A phenylalanine on a loop of Campylobacter uroporphyrinogen-III synthase offered a binder an aromatic ring to settle against, in a neighborhood otherwise rich in lysines and glutamates. A series of variants of a 74-residue minibinder was ranked against this site.

Target sequence: MEIYLLNSTPFEGVKNLILNELIFYDFKVNLDDFQALIITSKHALKALKRSKNPLNLNLRVYAVGENTAKEALNLGFKEVKFPKQFYANELFKEFKEELKECKCLYLRAKEIASTLDKDLLNFGVNLTQKIVYENVYKKSQLCLNHPCIIIFTSPSSVRNFLKNYTIKSQDKLVALGESTAKMLKNYENLFICPKQNLKECVEMAKNLIKSV

Starting binder: NEDDDEEGGPPTLEGLAEILELAREAIVEARRRLPAAAGSPGAVRRAIRNEIRELMNTFAMLLRRYRDLAAEQQ

Modelled complex:
Amino acid sequence: MEIYLLNSTPFEGVKNLILNELIFYDFKVNLDDFQALIITSKHALKALKRSKNPLNLNLRVYAVGENTAKEALNLGFKEVKFPKQFYANELFKEFKEELKECKCLYLRAKEIASTLDKDLLNFGVNLTQKIVYENVYKKSQLCLNHPCIIIFTSPSSVRNFLKNYTIKSQDKLVALGESTAKMLKNYENLFICPKQNLKECVEMAKNLIKSV
Amino acid sequence: NEDDDEEGGPPTLEGLAEILELAREAIVEARRRLPAAAGSPGAVRRAIRNEIRELMNTFAMLLRRYRDLAAEQQ
């Protein structure tokens, strides 16, 4: 039984199915104009690095979770905060009062799955938004060997998969987290990774082969 | 080549430990730079001390999150 991973990270016994392309935009921003930087994806930080805008590494970063926070620290940002649960609505809920005291910059994708932008504006945050990257669908010619195990790593990976592929009744579905799982709620063979990382998802998928 | 579009999910002890180590390493490196700046203008030394303070704040928050999660999982 084949394991397909909708991510580019290689693992033994796993086939990578890459159905997206990231397009990084050119943009100008003066980070010194702001007191807070809001980031919901490490791709926004990669876009910032690629943009060659001078970095203000003393800018406080409000990251959606641990992976975005790690990227912020790796880039040299010093003060990094993130919510107890790694969701955009939790970032808003935990930090909305202090963010209201700041001139905030949100570096974001062209399309976002959350309402964070609207929530911040409706709460009265002084918010500047910059669209700095786009995640674009890329069709693959790969034919899947069914039944298979399919590991979905994001809501966009589910949408991209369903554009050209069909989930069969005997297939098993692994979701990296709850946001991804919500996109798959109508399928019966859905499993949610107990830890939100790729290694644990792959281990879960391999264990599901043993139970067949 | 690309990872998840947006991050989501519960924290992990392993993930928090990785970030704690990154913050610790950054503090050590910043502290190493402070003696080397002894002949520098006061603004330069103040900037390095501010960097250490910000990193220590990040580390303290991370340590609280790690301890809280570990207590929940025991």

In the starting model, the binder's two helices gathered around that ring, Phe82, while its acidic N-terminal loop reached toward the target's Thr68 and Ser154. Every structure here was predicted, and every effect came from comparing modelled interfaces, with nothing measured. Each mutant was made from the current lead, initially the starting binder, and compared with it.

## Mutant 1: D5I and L55D

With D5I in the binder's loop and L55D in its second helix, predicted affinity was lower. Asp5 had only grazed the target, whereas Ile5 lay against the target's Leu176 and Leu198. Asp55, however, nearly lost the contact that Leu55 had made with the target's Lys78, despite its complementary charge. The binder shifted, gaining hydrogen bonds along its loop but losing helix contacts, so neither substitution could be blamed alone.

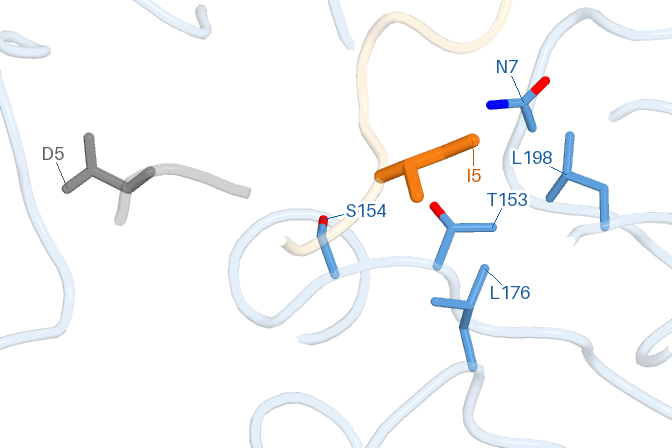
D5I near the target's Leu176 and Leu198, with the old binder laid onto the new pose, the old side chain gray, the new one orange and target residues blue. Each close-up shows one of several predicted models, with close polar atoms joined by dashes; the text counts only contacts that most of the models share.

## Mutant 2: D5N and L22P

The pairing of D5N with L22P was predicted to bind worse. The binder's Leu22, in the first helix, had rested against the target's Lys70, but the mutant could not be placed reliably. Proline lacks a backbone NH and may have disturbed the helix, although its effect was not separated from that of D5N.

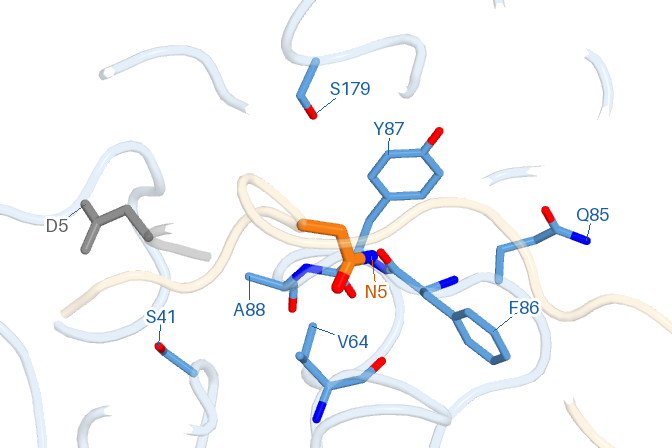
D5N laid onto the earlier pose, with the target's Ser41, Val64 and Phe86.

## Mutant 3: E7D and T58D

Introducing two aspartates, E7D and T58D, lowered predicted affinity. The binder's loop residue Glu7 had hydrogen-bonded to the target backbone from Glu66 to Thr68, and its second-helix Thr58 to the backbone of Lys78 and Val80. One substitution shortened a side chain and the other added a charge, but without a trustworthy pose the contacts could not show which mattered.

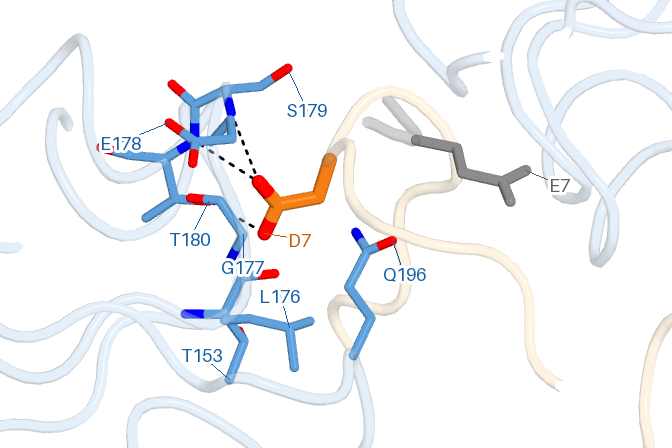
E7D with the target's Thr153, Leu176 to Thr180, and Gln196.

## Mutant 4: T58D and R65Y

Combining T58D with R65Y gave much lower predicted affinity. Arg65, on the binder's second helix, had hydrogen-bonded to the backbone of the target's Phe82 and Pro83, leaned on Lys84 and formed a salt bridge with Glu94. Tyrosine could not supply that charge, and Asp58 lacked threonine's hydroxyl donor. Altering both polar anchors may have been too much, though no dependable structure emerged to confirm it.

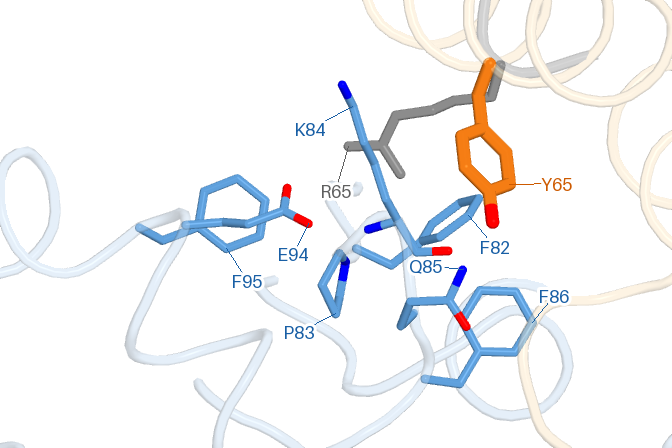
R65Y laid onto the earlier pose, with the target's Phe82, Pro83, Lys84 and Glu94.

## Mutant 5: T12Y and R65D

The mutant carrying T12Y and R65D was predicted to bind far worse, and its position on the target was uncertain. The binder's Thr12, in the loop, had only brushed the target's Glu66. Asp65 would have put a negative charge where arginine had paired with the target's Glu94, making repulsion plausible, but the bulky Tyr12 could also have contributed.

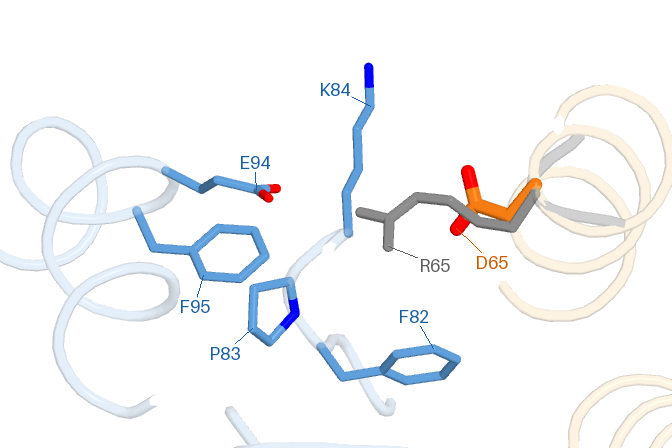
R65D superimposed on the earlier pose, with the target's Phe82, Lys84 and Glu94.

## Mutant 6: G9E

G9E alone sharply lowered predicted affinity. The binder's Gly9 had shared a backbone-to-backbone hydrogen bond with the target's Phe86, and the mutant found no convincing placement. Glycine allows close approaches and backbone angles that other residues struggle with, so the loop probably needed its small size or flexibility here.

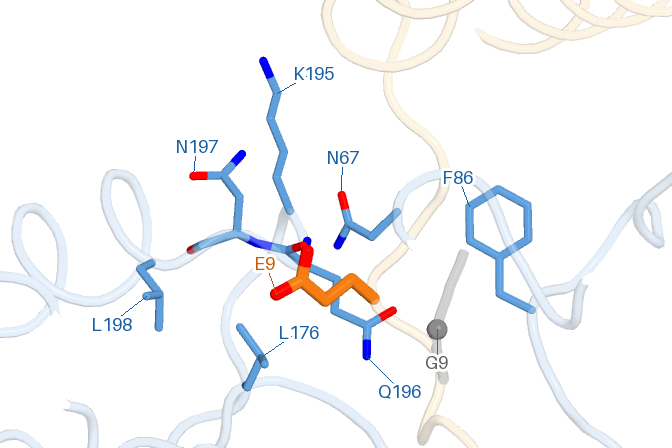
G9E laid onto the earlier pose, with the target's Phe86, Gln196 and Leu198.

## Mutant 7: D5Q and G15N

Predicted affinity fell with D5Q and G15N. Neither original residue had made much contact: the binder's Asp5 skimmed the surface near the target's Ser41 and His43, and its Gly15 just reached the target's Glu66. Asparagine may have crowded the first helix against the target, but with the new pose unresolved, the contacts did not explain the result.

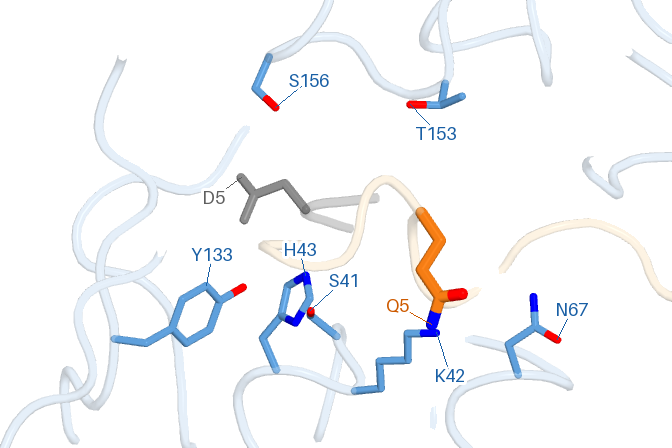
D5Q overlaid on the earlier pose, with the target's Ser41, His43 and Tyr133.

## Mutant 8: L22F

With L22F as its only substitution, the binder was predicted to bind worse. Its Leu22 had lain against the target's Lys70, whose long hydrocarbon stem suits an aliphatic neighbor. The phenylalanine version could not be positioned with confidence. Since it kept the position hydrophobic, size or shape was the likelier problem.

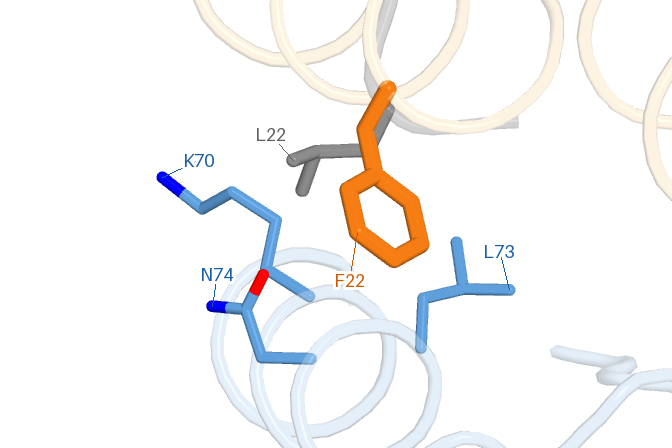
L22F laid onto the earlier pose, with the target's Lys70, Leu73 and Asn74.

## Mutant 9: E2V and E54T

Replacing two glutamates through E2V and E54T left predicted affinity much lower. Near the tip of the binder's loop, Glu2 had formed a salt bridge with the target's Lys46. On the second helix, Glu54 had touched the target's Lys78 while sitting near the like-charged Glu79. No reliable pose remained, so any relief of repulsion was apparently outweighed, perhaps by the missing salt bridge or by threonine's poor fit in helices.

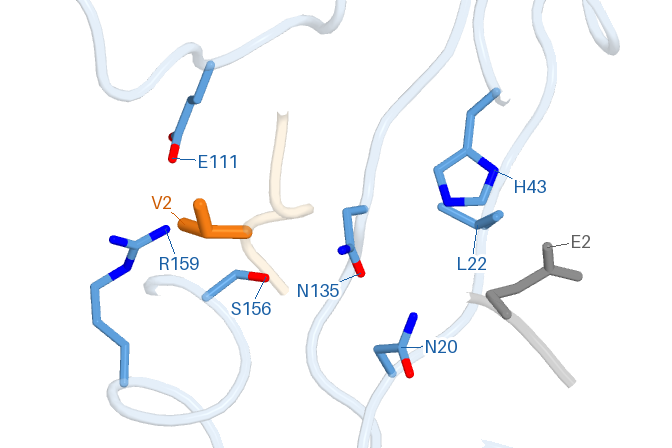
E2V superimposed on the earlier pose, with the target's Asn20, His43 and Arg159.

## Mutant 10: I19W and L22F

Together, I19W and L22F were predicted to make binding far worse. Ile19, on the binder's first helix, had nestled among the target's Glu66, Lys70 and Phe82, whereas the mutant had no well-defined placement. The drop exceeded that for L22F alone, suggesting that tryptophan added its own penalty, probably through bulk.

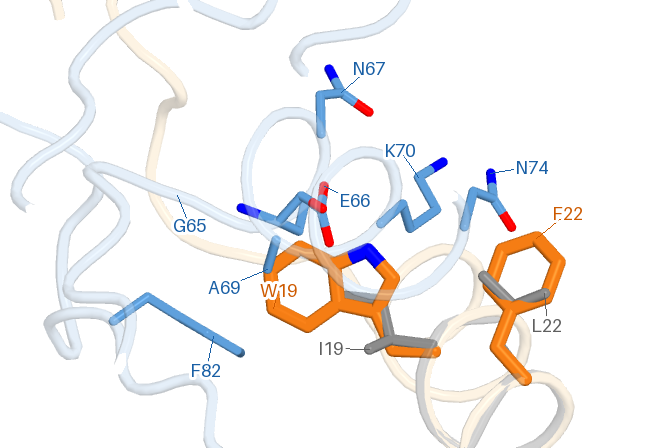
I19W and L22F laid onto the earlier pose, with the target's Glu66, Lys70 and Phe82.

## Mutant 11: M61Y and R65L

With M61Y and R65L, both on the second helix, predicted affinity was much higher. The binder's Met61 had simply touched the target's Phe82. Tyr61 instead lay along the target's Lys81 and hydrogen-bonded to the Phe82 backbone, a good match for a flat ring tipped with a hydroxyl.

The binder's Leu65 rested on Phe82 but gave up arginine's hydrogen bonds and salt bridge. The pose also shifted, separating the binder's Glu54 from the target's Lys78 and breaking the bond from its Thr58 to the target's Val80. This comparison alone could not divide the credit, and the double mutant became the current lead.

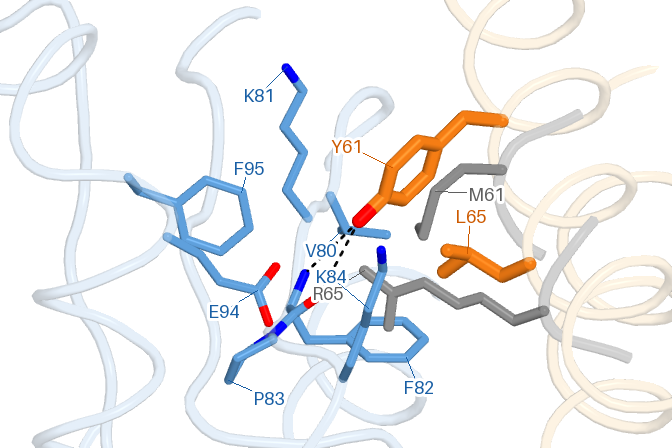
M61Y and R65L with the target's Lys81, Phe82, Pro83 and Glu94.

## Mutant 12: L65R

Restoring arginine with L65R raised predicted affinity. Like leucine, the binder's Arg65 lay against the target's Phe82, but it also hydrogen-bonded to the backbone of Phe82 and Pro83, which likely explained the gain. This mutant became the current lead. It differed from the start only by M61Y, which identified the tyrosine as the source of the preceding improvement.

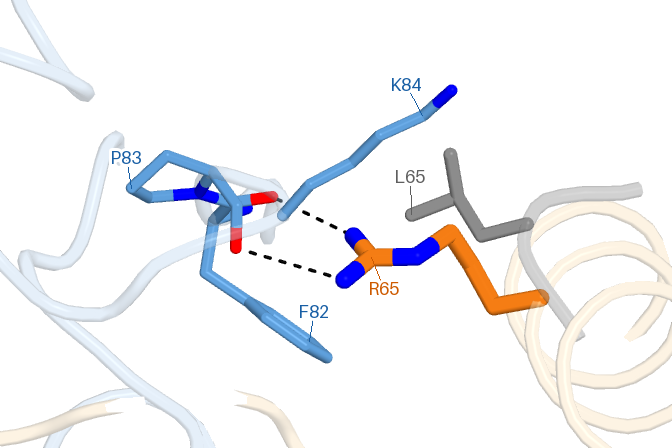
L65R with the target's Phe82, Pro83 and Lys84.

## Mutant 13: E54K and L62T

The mutant with E54K and L62T, both in the second helix, was predicted to bind better. The binder's Glu54 had hardly reached the target's Asn58 and Lys78, whereas Lys54 pressed against both and formed a salt bridge with Glu79. The binder's Thr62 kept leucine's contact with the target's Phe82.

Elsewhere, the binder's Asp5, Asn57 and Thr58 gained hydrogen bonds, while its Gly8, Gly9 and Arg65 lost some. The charge reversal was the most apparent explanation, though it was never tested alone. Both substitutions were carried into the current lead.

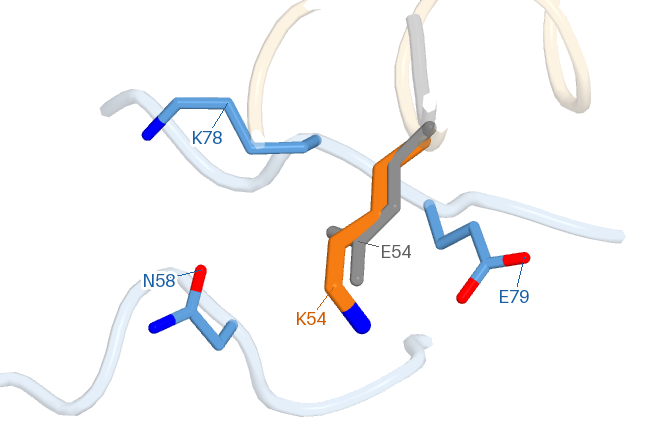
E54K with the target's Asn58, Lys78 and Glu79.

## Mutant 14: K54L and Y61M

Predicted affinity dropped with K54L and Y61M. The binder took a different pose, with its Leu54 against the target's Asn207 and Leu208, and its Met61 against Pro194 and Lys195. Leucine could not form the salt bridge to the target's Glu79, nor could methionine replace tyrosine's bond to the Phe82 backbone. Those polar contacts may have helped specify where the helix sat, and the current lead retained them.

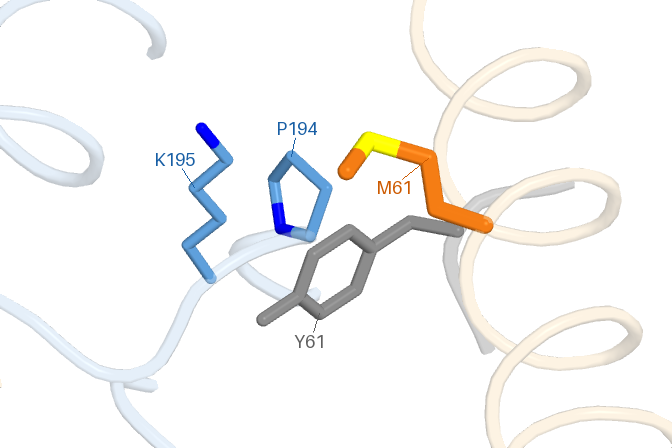
Y61M with the target's Pro194 and Lys195, the old binder laid onto the new pose.

## Mutant 15: E7D

On its own, E7D left predicted affinity essentially unchanged. In the current lead, Glu7 had touched the target's Val64 and hydrogen-bonded to Thr68. Asp7 kept those contacts and added hydrogen bonds to the target's Asn67 side chain and the backbone of Thr40 and Glu66 to Thr68. Meanwhile the binder's Asp3 lost its bond to the target's His43, and its Asp5 traded the target's Ser156 for Ser41 and Tyr133, so gains and losses may have cancelled.

The substitution was not kept. Its neutrality hinted that T58D had been the liability in mutant 3, though the backgrounds differed.

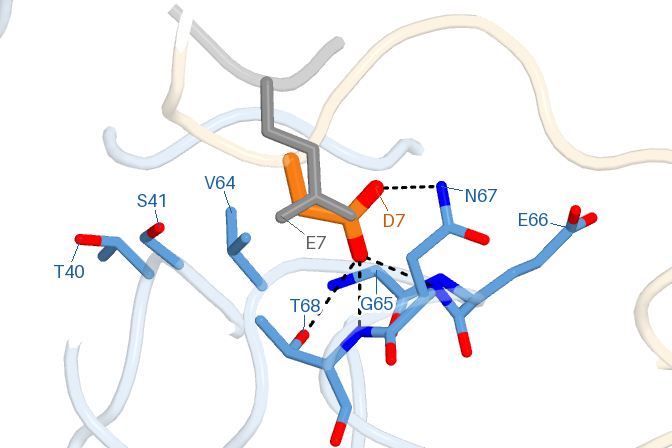
E7D with the target's Thr40, Ser41 and Val64 to Thr68.

## What the target wants from a binder

The best design was mutant 13, which carried E54K, M61Y and L62T and was predicted to bind far better than the start, with a confidently modelled interface.

Final binder: NEDDDEEGGPPTLEGLAEILELAREAIVEARRRLPAAAGSPGAVRRAIRNEIRKLMNTFAYTLRRYRDLAAEQQ

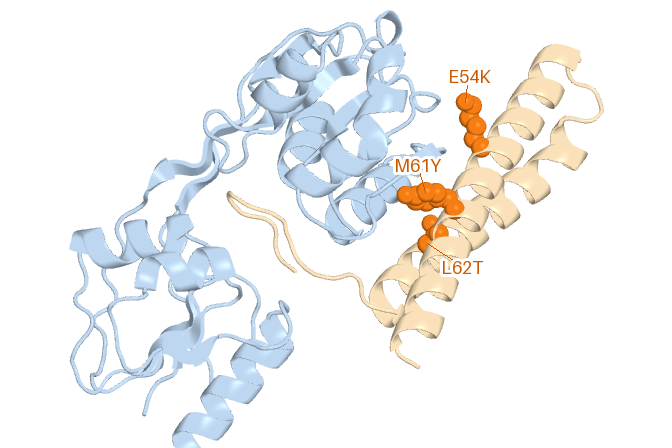
The whole final complex, with the target pale blue, the binder pale orange and the side chains changed by E54K, M61Y and L62T as orange spheres.

The predictions favored a second helix that combined packing with polar bonds along the target's Lys78 to Lys84. The clearest preferences were tyrosine at binder position 61, reaching the target's Phe82 backbone, and arginine at 65, near its Phe82 and Glu94. Lysine at 54, facing the target's Glu79, was favored together with threonine at 62, while threonine at 58 supplied hydrogen bonds to the target backbone.

On the binder's first helix, the models favored keeping the aliphatic Ile19 and Leu22 against the target's Lys70. In the binder's loop they favored glycine at 9, beside the target's Phe86, and accepted either acidic side chain at 7. They argued against glutamate at 9 and aromatic bulk at 19 or 22. Proline at 22 and aspartate at 55, 58 or 65 also looked worth avoiding, though each was seen only alongside another substitution.